Side-chain edits in an antibody Fv modelled against a DUF1024 family protein

The target is a DUF1024 family protein from Staphylococcaceae: MAYEYESKLYANSVVHSMTGNVFIETGETKEIKEVYRKAKAFDELVELCPQKDEIPSDEFFDEMERIIKEDE

The starting Fv, with its heavy chain (HC) and light chain (LC) each numbered sequentially, is: VH: EVQLVESGGGVVQPGGSLRLSCVASGFTFSDYDMNWVRQAPGKGLEWVAFVRYDGSRKYYAESVRGRFTISRDDSKNTVFLQMDSLRPEDTAIYYCAKLEKLEVFFYKSVVLLHWGQGTLVTVSS VL: QSALTQPASVSGSPGQSITISCTGTSSDNGRFSDISWYRQHPGEAPKAIIFDVSNRLSGISNRFSGSKFGNTASLTISGLQAEDEADYYCAARGFSRRWLFGGGTKVTVL

Predicted complex (target, then binder):
């Protein structure tokens, strides 16, 4: 599933520091990133579920853990 | 400057064994996942094996599962590939490749960014 | 059947643009987010040129561009030059941290 507004919401959530001419992440930015991370993890889990009979069970659970914990 | 140097290739008969080494330098070896990728003469790339940065997970291509064992020794900055019960179809150049995580705006993506020059394994009678 | 499909060869004349396709199966649809491209000149190790579908690696000419639509990723080389003659591989991240490579595409500059 494509997320049409992710980049726009990210861009709107940062603030421009005029002194340093840089963009600074805010609490809104951090929340938006976490929400989209979880949404994408759910999409990956949906793709993983049909594979439960196609890959060894230890690899299936390791992949599930990777997706949930974002350890890659 | 990241460098990966493979060694241990050679000519063996079917059923034989070889142990490949890949010595790494220019980065904190214990922070990075490592992979072996092979290329049969005149053929394409085939992923062979993966070892996680902490050694906790190892995965293999189905074609080598049960015959090859990947391992790492962080004190020597080296990843190994133990190849047993070798077959003629295992004949290939074996590359060591370092996985890199690169930032893309608000997320990270992975790529096999650094490759060694490879070591040739020939399995023939 | 999760192999990535590439054309065996693509050719073009200097200055032209060429496109190499890389197609996965529908069962791999959610795994195309980590698409990367590798160039290999004869006798050399592969070199990463593009990651995450479209991001060029450091030192890679802007003549190289990548895109993805559905289960098909594409590498486009514009302004084709003799040095672009090489083998090109797409790769995707499979389940269980596996890497899936395409069969490779030989690019010939006429």
């Amino acid at each position: 599933m494509a997320y049409e507004y992710e980049s726009k919401l990210y861009a709107n959530s940062v603030v421009h520091s005029m002194t340093g001419n840089v963009f600074i992440e805010t609490g809104e930015t951090k929340e938006i990133k976490e929400v989209y991370r979880k949404a994408k993890a759910f999409d990956e889990l949906v793709e993983l579920c049909p594979q439960k009979d196609e890959i060894p069970s230890d690899e299936f659970f390791d992949e599930m853990e990777r997706i949930i914990k974002e350890d890659e | 400057e990241v460098q990966l140097v493979e060694s241990g290739g050679g000519v063996v008969q079917p059923g034989g064994s070889l142990r490949l080494s890949c010595v790494a330098s220019g980065f904190t070896f214990s922070d990075y996942d490592m992979n072996w990728v092979r290329q049969a003469p005149g053929k394409g790339l085939e992923w062979v094996a993966f070892v996680r940065y902490d050694g906790s997970r190892k995965y293999y291509a189905e074609s080598v599962r049960g015959r090859f064992t990947i391992s790492r020794d962080d004190s020597k900055n080296t990843v190994f590939l133990q190849m047993d019960s070798l077959r003629p179809e295992d004949t290939a150049i074996y590359y060591c490749a370092k996985l890199e995580k690169l930032e893309v705006f608000f997320y990270k993506s992975v790529v096999l960014l650094h490759w060694g020059q490879g070591t040739l394994v020939t399995v023939s009678s | 059947q999760s192999a990535l499909t590439q054309p065996a060869s693509v050719s073009g004349s200097p200055g032209q643009s060429i496109t190499i396709s890389c197609t996965g199966t529908s069962s791999d649809n959610g795994r195309f987010s980590d698409i990367s491209w590798y160039r290999q000149h004869p006798g050399e190790a592969p070199k990463a040129i593009i990651f995450d579908v479209s991001n060029r690696l450091s030192g890679i000419s802007n003549r190289f561009s990548g895109s993805k639509f559905g289960n098909t990723a594409s590498l486009t080389i514009s302004g084709l030059q003799a040095e672009d003659e090489a083998d090109y591989y797409c790769a995707a991240r499979g389940f269980s941290r596996r890497w899936l490579f395409g069969g490779g595409t030989k690019v010939t500059v006429l």

All structures and outcomes described here come from computation, and none was measured.

The first design, LC S27K, scores level with the starting Fv, which remains the template, the best design so far. The serine, in CDR-L1, has no steady contact with the target. The variant cannot be placed confidently, so any role for the lysine is unknown.

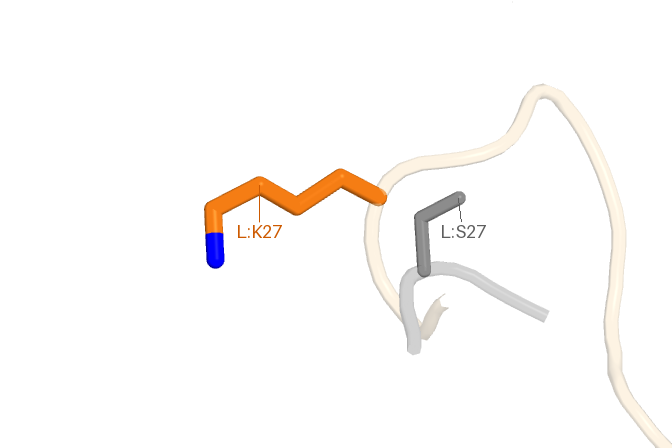
LC S27K, with no target residue near enough to draw; close-ups show old side chains in gray, new ones in orange and target residues in blue. Here and below, any dashes link polar atoms that lie close in one sampled model; the description keeps to bonds found in a majority of the models.

LC R97M leaves the modelled interface about as good as before and is not adopted. In CDR-L3, the arginine forms a salt bridge with target E72 but packs against the like-charged target R66, which methionine only grazes. The LC R93 bridge to E72 and the LC S96 hydrogen bond to target E59 also disappear. Relief from repulsion may offset these losses.

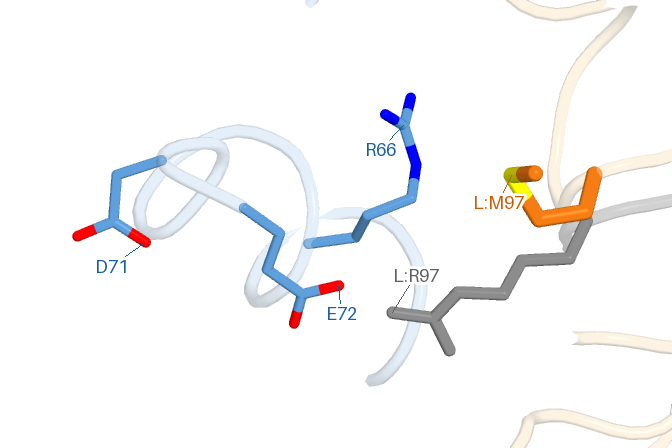
LC R97M with target R66, D71 and E72.

With HC L99K and HC Y107L together, the modelled interface improves, and this design becomes the template. Both lie in CDR-H3. Where leucine hardly reached target E72, lysine forms a salt bridge, while L107 brushes target K40 in place of a tyrosine with no steady partner. HC K108 gains a bridge to target E70, and HC D33 no longer sits close to the like-charged E72. Better charge matching at the target's acidic C-terminus is a plausible cause, although neither edit can be credited alone.

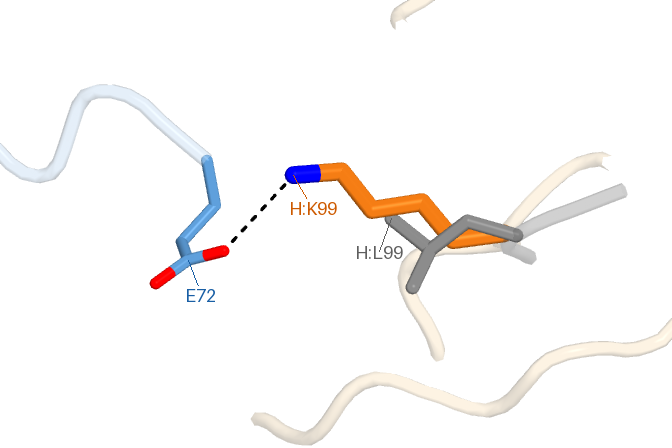
HC L99K with target E72.

HC K108Y scores below the new template and is set aside. Tyrosine cannot reproduce the lysine's salt bridge to target E70, which may matter in this form of the loop, but the predicted pose is too uncertain to show what the ring does instead.

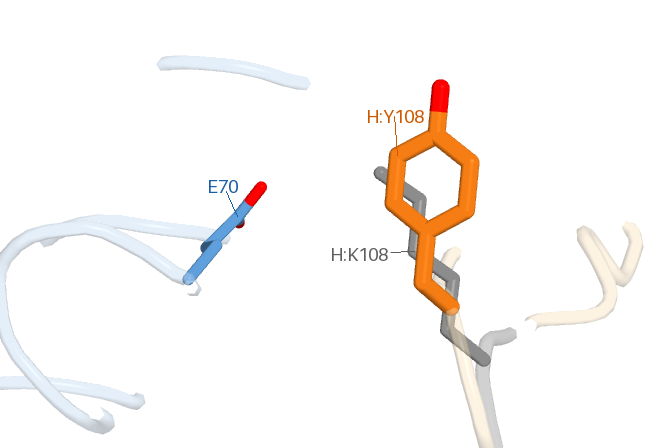
HC K108Y with target E70.

The calculation disfavors LC R93L, and the template stands. This CDR-L3 arginine bridges to target E72 while lying near target R66. Leucine removes both the attraction and the repulsion. No reliable pose emerges, but the outcome suggests that the attraction counts for more.

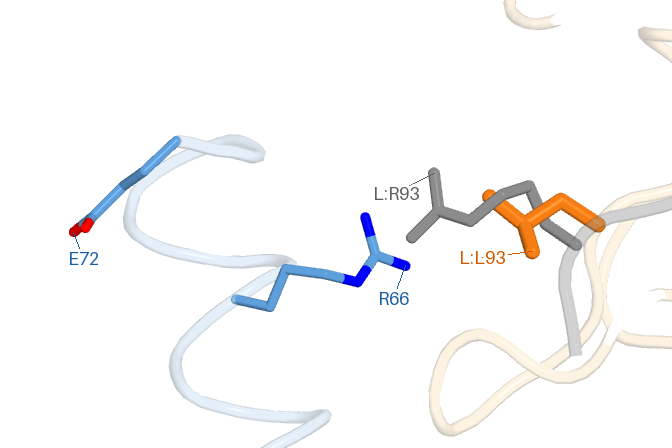
LC R93L with target R66 and E72.

HC K101G makes the design far less likely to bind, by the model, and is discarded. The CDR-H3 lysine packs against target E72, bringing a positive charge to the acidic tail. Glycine offers neither packing surface nor charge and may also loosen the loop; its placement is unresolved.

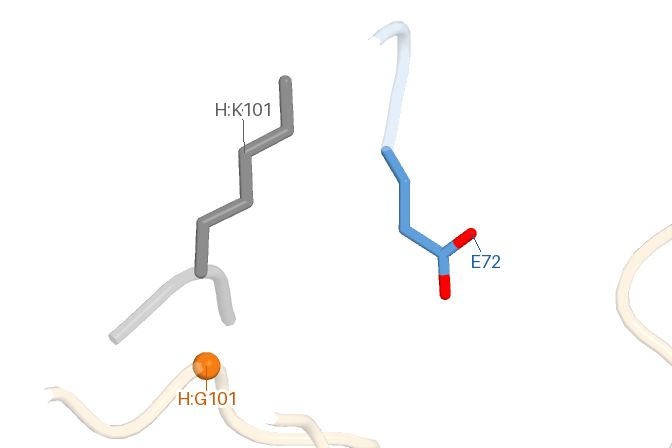
HC K101G with target E72.

When LC R93Y is combined with LC R97N, the modelled interface deteriorates and the template is retained. Here R93 pairs with target E72, while R97 bridges to target D62 and D71, hydrogen-bonds to the D71 backbone and packs on R66. Neutral replacements cannot form those salt bridges, and the variant has no dependable pose. The result agrees with LC R93L but does not isolate the cost of changing R97.

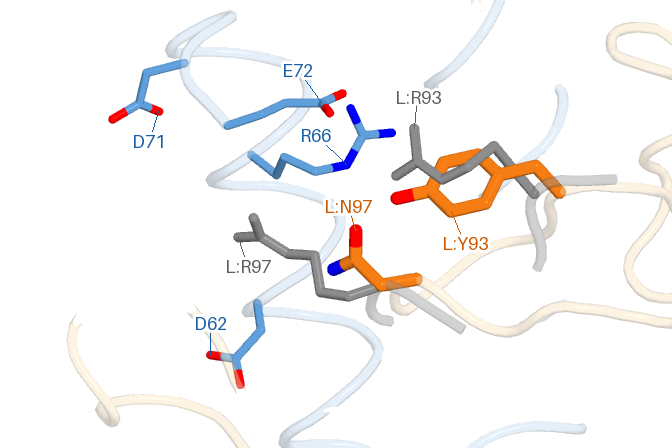
LC R93Y and LC R97N with target D62, R66, D71 and E72.

HC R52K scores above the template and replaces it. At this CDR-H2 position, arginine and lysine both form a salt bridge with target D71, so the contacts do not explain the gain. The smaller charged group of lysine may simply fit better.

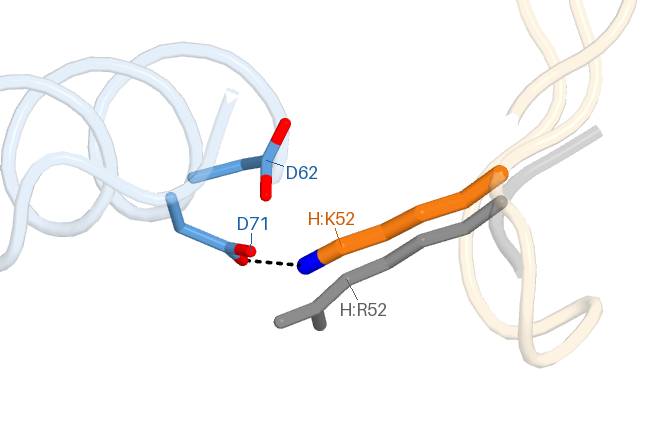
HC R52K with target D62 and D71.

By the model, HC E103L is less likely to bind, and it is not kept. The CDR-H3 glutamate only just reaches target K33, and the leucine variant has no trustworthy pose. So light a contact explains little, although a carboxylate should suit a lysine neighbour better than a hydrophobic side chain does.

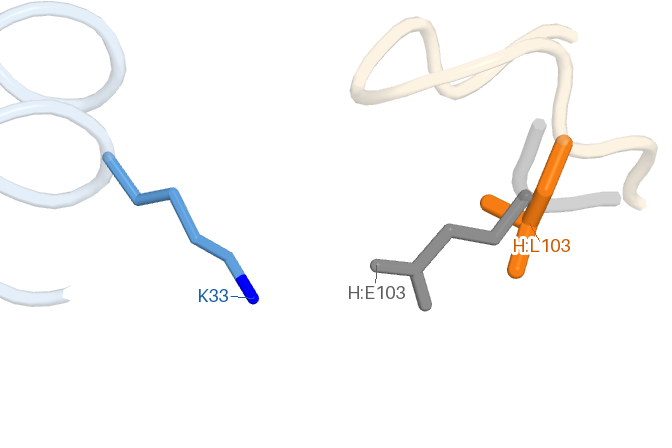
HC E103L with target K33.

HC K101S is disfavored by the calculation, leaving the template unchanged. Serine is short and uncharged, a poor substitute for a lysine lying against target E72, and the pose is again uncertain. Together with the larger loss for glycine, this points to a need for length, positive charge or both.

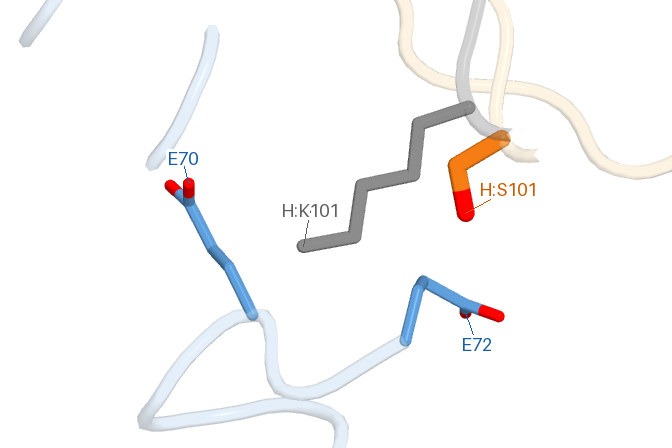
HC K101S with target E70 and E72.

The modelled interface improves with HC F105G, which is carried forward. The CDR-H3 phenylalanine packs on target Y10, whereas glycine only skims E6 and Y10. The neighbouring HC F106, however, gives up target S7 and gains packing against L9, I32 and K33, and LC R97 loses its like-charge encounter with target R66. Removing one ring apparently gives the loop the room or flexibility to seat the next ring against hydrophobic helix residues.

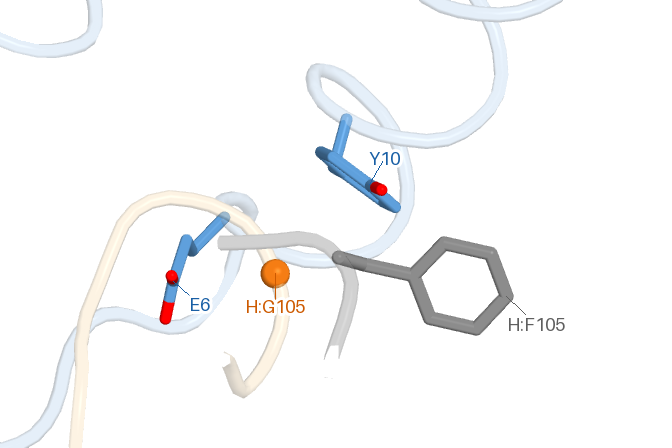
HC F105G with target E6 and Y10.

HC K108Y, now made on a template containing HC R52K and HC F105G, is favored by the calculation and adopted. In this background the lysine makes a backbone hydrogen bond with target K40 and no longer bridges to E70. Tyrosine packs against target R37, K40 and E70, whose long side chains offer surface to a ring. HC E103 gains a salt bridge to R37 and HC R57 a hydrogen bond to the target D58 backbone, though HC K101 now approaches the like-charged R37. The reversal of the earlier outcome suggests that tyrosine pays off once the lysine has no salt bridge to lose.

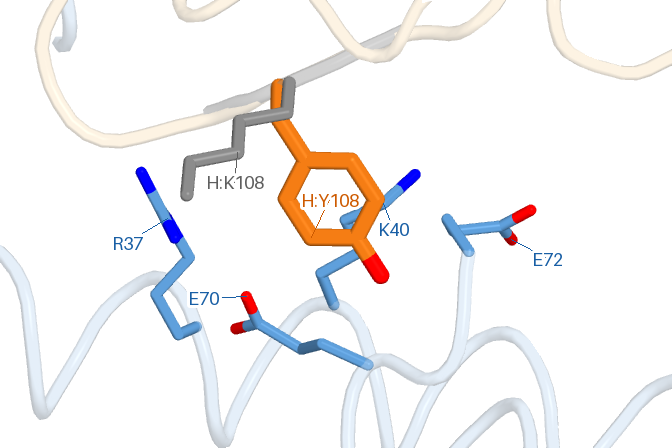
HC K108Y with target R37, K40, E70 and E72.

The design pairing HC K99R with LC S96G scores far below the template and is dropped. Arginine keeps the charge of K99 but loses its packing and salt bridge with target E72. In CDR-L3, serine hydrogen-bonds to target E59 and, through backbone, to E63, whereas glycine scarcely meets E63. HC R57 also loses its bonds to target D58. Either edit could be responsible, but conserving charge evidently does not guarantee conserving a contact.

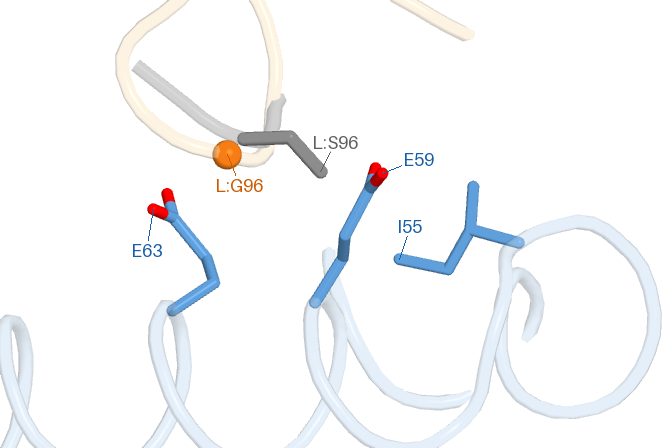
LC S96G with target I55, E59 and E63.

HC Y59V is neither favored nor disfavored, so the template keeps its tyrosine. That CDR-H2 residue packs on target E59 and hydrogen-bonds to D62, while the shorter valine holds neither. HC K52 loses its bridge to D62 as well. New packing of HC L107 on target R37 and HC Y108 on E72 may compensate.

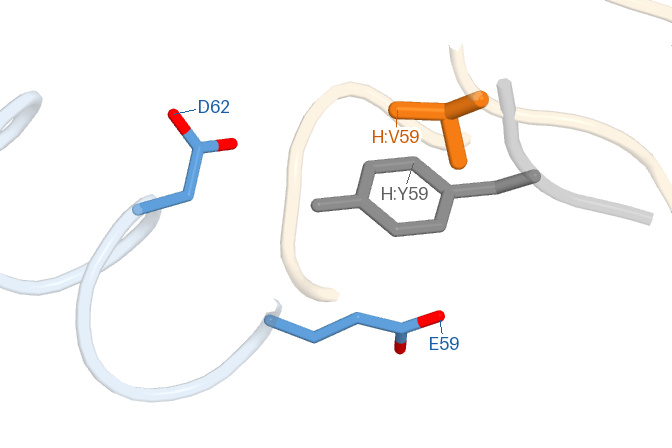
HC Y59V with target E59 and D62.

With HC G105D and LC G94V, the modelled interface deteriorates sharply, and neither edit is retained. The CDR-H3 glycine lightly touches target E6, Y10 and K33, and the CDR-L3 glycine touches E63; their replacements make no steady contact. The pose shifts, and HC E103 loses its salt bridges to target K33 and R37, while HC K52 and R57 gain bridges to E65. Added bulk, altered backbone preferences or an aspartate near E6 could each contribute, and the two edits cannot be separated.

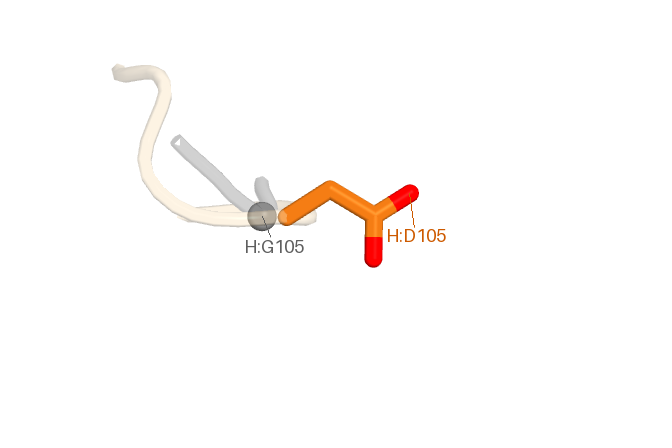
HC G105D, with the old binder laid onto the new pose and no target residue near enough to draw.

LC F95W scores about the same as the template, which stays in place. Both rings pack from CDR-L3 against target E47, L48 and Q51, with tryptophan exchanging I55 for E63. This patch seems to accept either aromatic without rewarding the larger one.

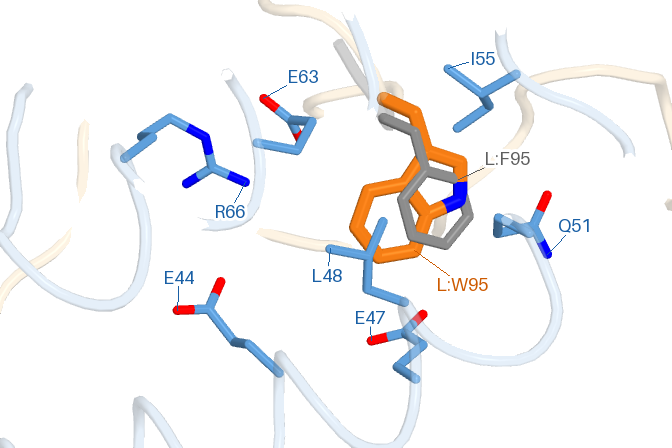
LC F95W with target E44, E47, L48, Q51, I55, E63 and R66.

LC S96E together with LC R97Y is strongly disfavored by the calculation and is not taken up. Glutamate puts a negative charge where serine bonds to the acidic target E59 and E63, while tyrosine cannot keep the arginine's bridges to D62 and D71. Both changes plausibly oppose this acidic surface, but there is no confident pose, and their shares of the loss are unknown.

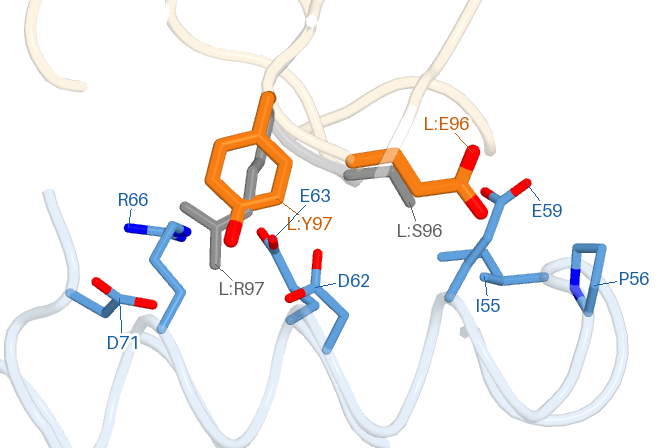
LC S96E and LC R97Y, laid onto the template's pose, with target I55, P56, E59, D62, E63, R66 and D71.

The best design overall carries HC R52K, L99K, F105G, Y107L and K108Y with an unchanged LC. It scores far above the starting Fv, and its interface is predicted with moderate confidence. Its sequence is: VH: EVQLVESGGGVVQPGGSLRLSCVASGFTFSDYDMNWVRQAPGKGLEWVAFVKYDGSRKYYAESVRGRFTISRDDSKNTVFLQMDSLRPEDTAIYYCAKKEKLEVGFLYSVVLLHWGQGTLVTVSS VL: QSALTQPASVSGSPGQSITISCTGTSSDNGRFSDISWYRQHPGEAPKAIIFDVSNRLSGISNRFSGSKFGNTASLTISGLQAEDEADYYCAARGFSRRWLFGGGTKVTVL

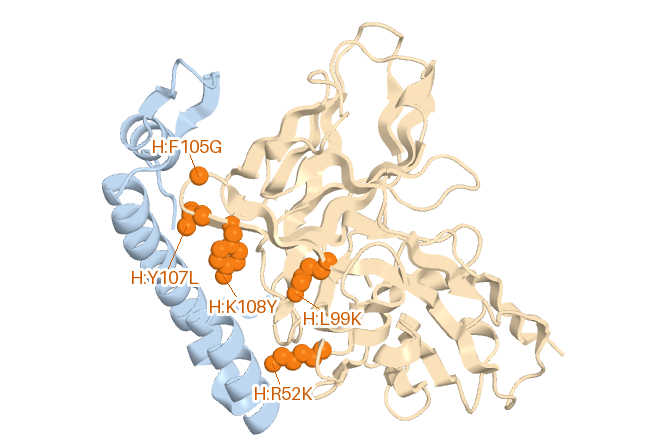
The final complex, with the target in pale blue, the binder in pale orange and side chains that differ from the start as orange spheres.

Against this target, the predictions favor positive side chains along the acidic C-terminal region. Lysines at HC 52, 99 and 101 and arginines at LC 93 and 97 engage target D62 and the E70 to E72 tail. HC R57 and LC R98 pair with target D58 and E59, LC R31 pairs with E44 and E47, and the small, polar LC S96 bonds to E59 and E63. The target's basic patch at K33 and R37 calls for the opposite charge, supplied by HC E103.

The favored packing comes from an aromatic at HC 106, lying against target L9, Y10, I32 and Y36, with glycine beside it at HC 105. HC L107 covers Y36 and K40, and tyrosine at HC 108 suits R37, K40 and E70 in the final background. LC 95 takes either phenylalanine or tryptophan against L48, and HC Y59 appears replaceable.

The calculations argue against shortening HC K101 or neutralizing LC R93 or HC E103. Less directly, since the evidence comes from paired edits, they caution against enlarging the glycines at HC 105 and LC 94, altering HC K99 or LC S96, and bringing negative charge to the acidic face.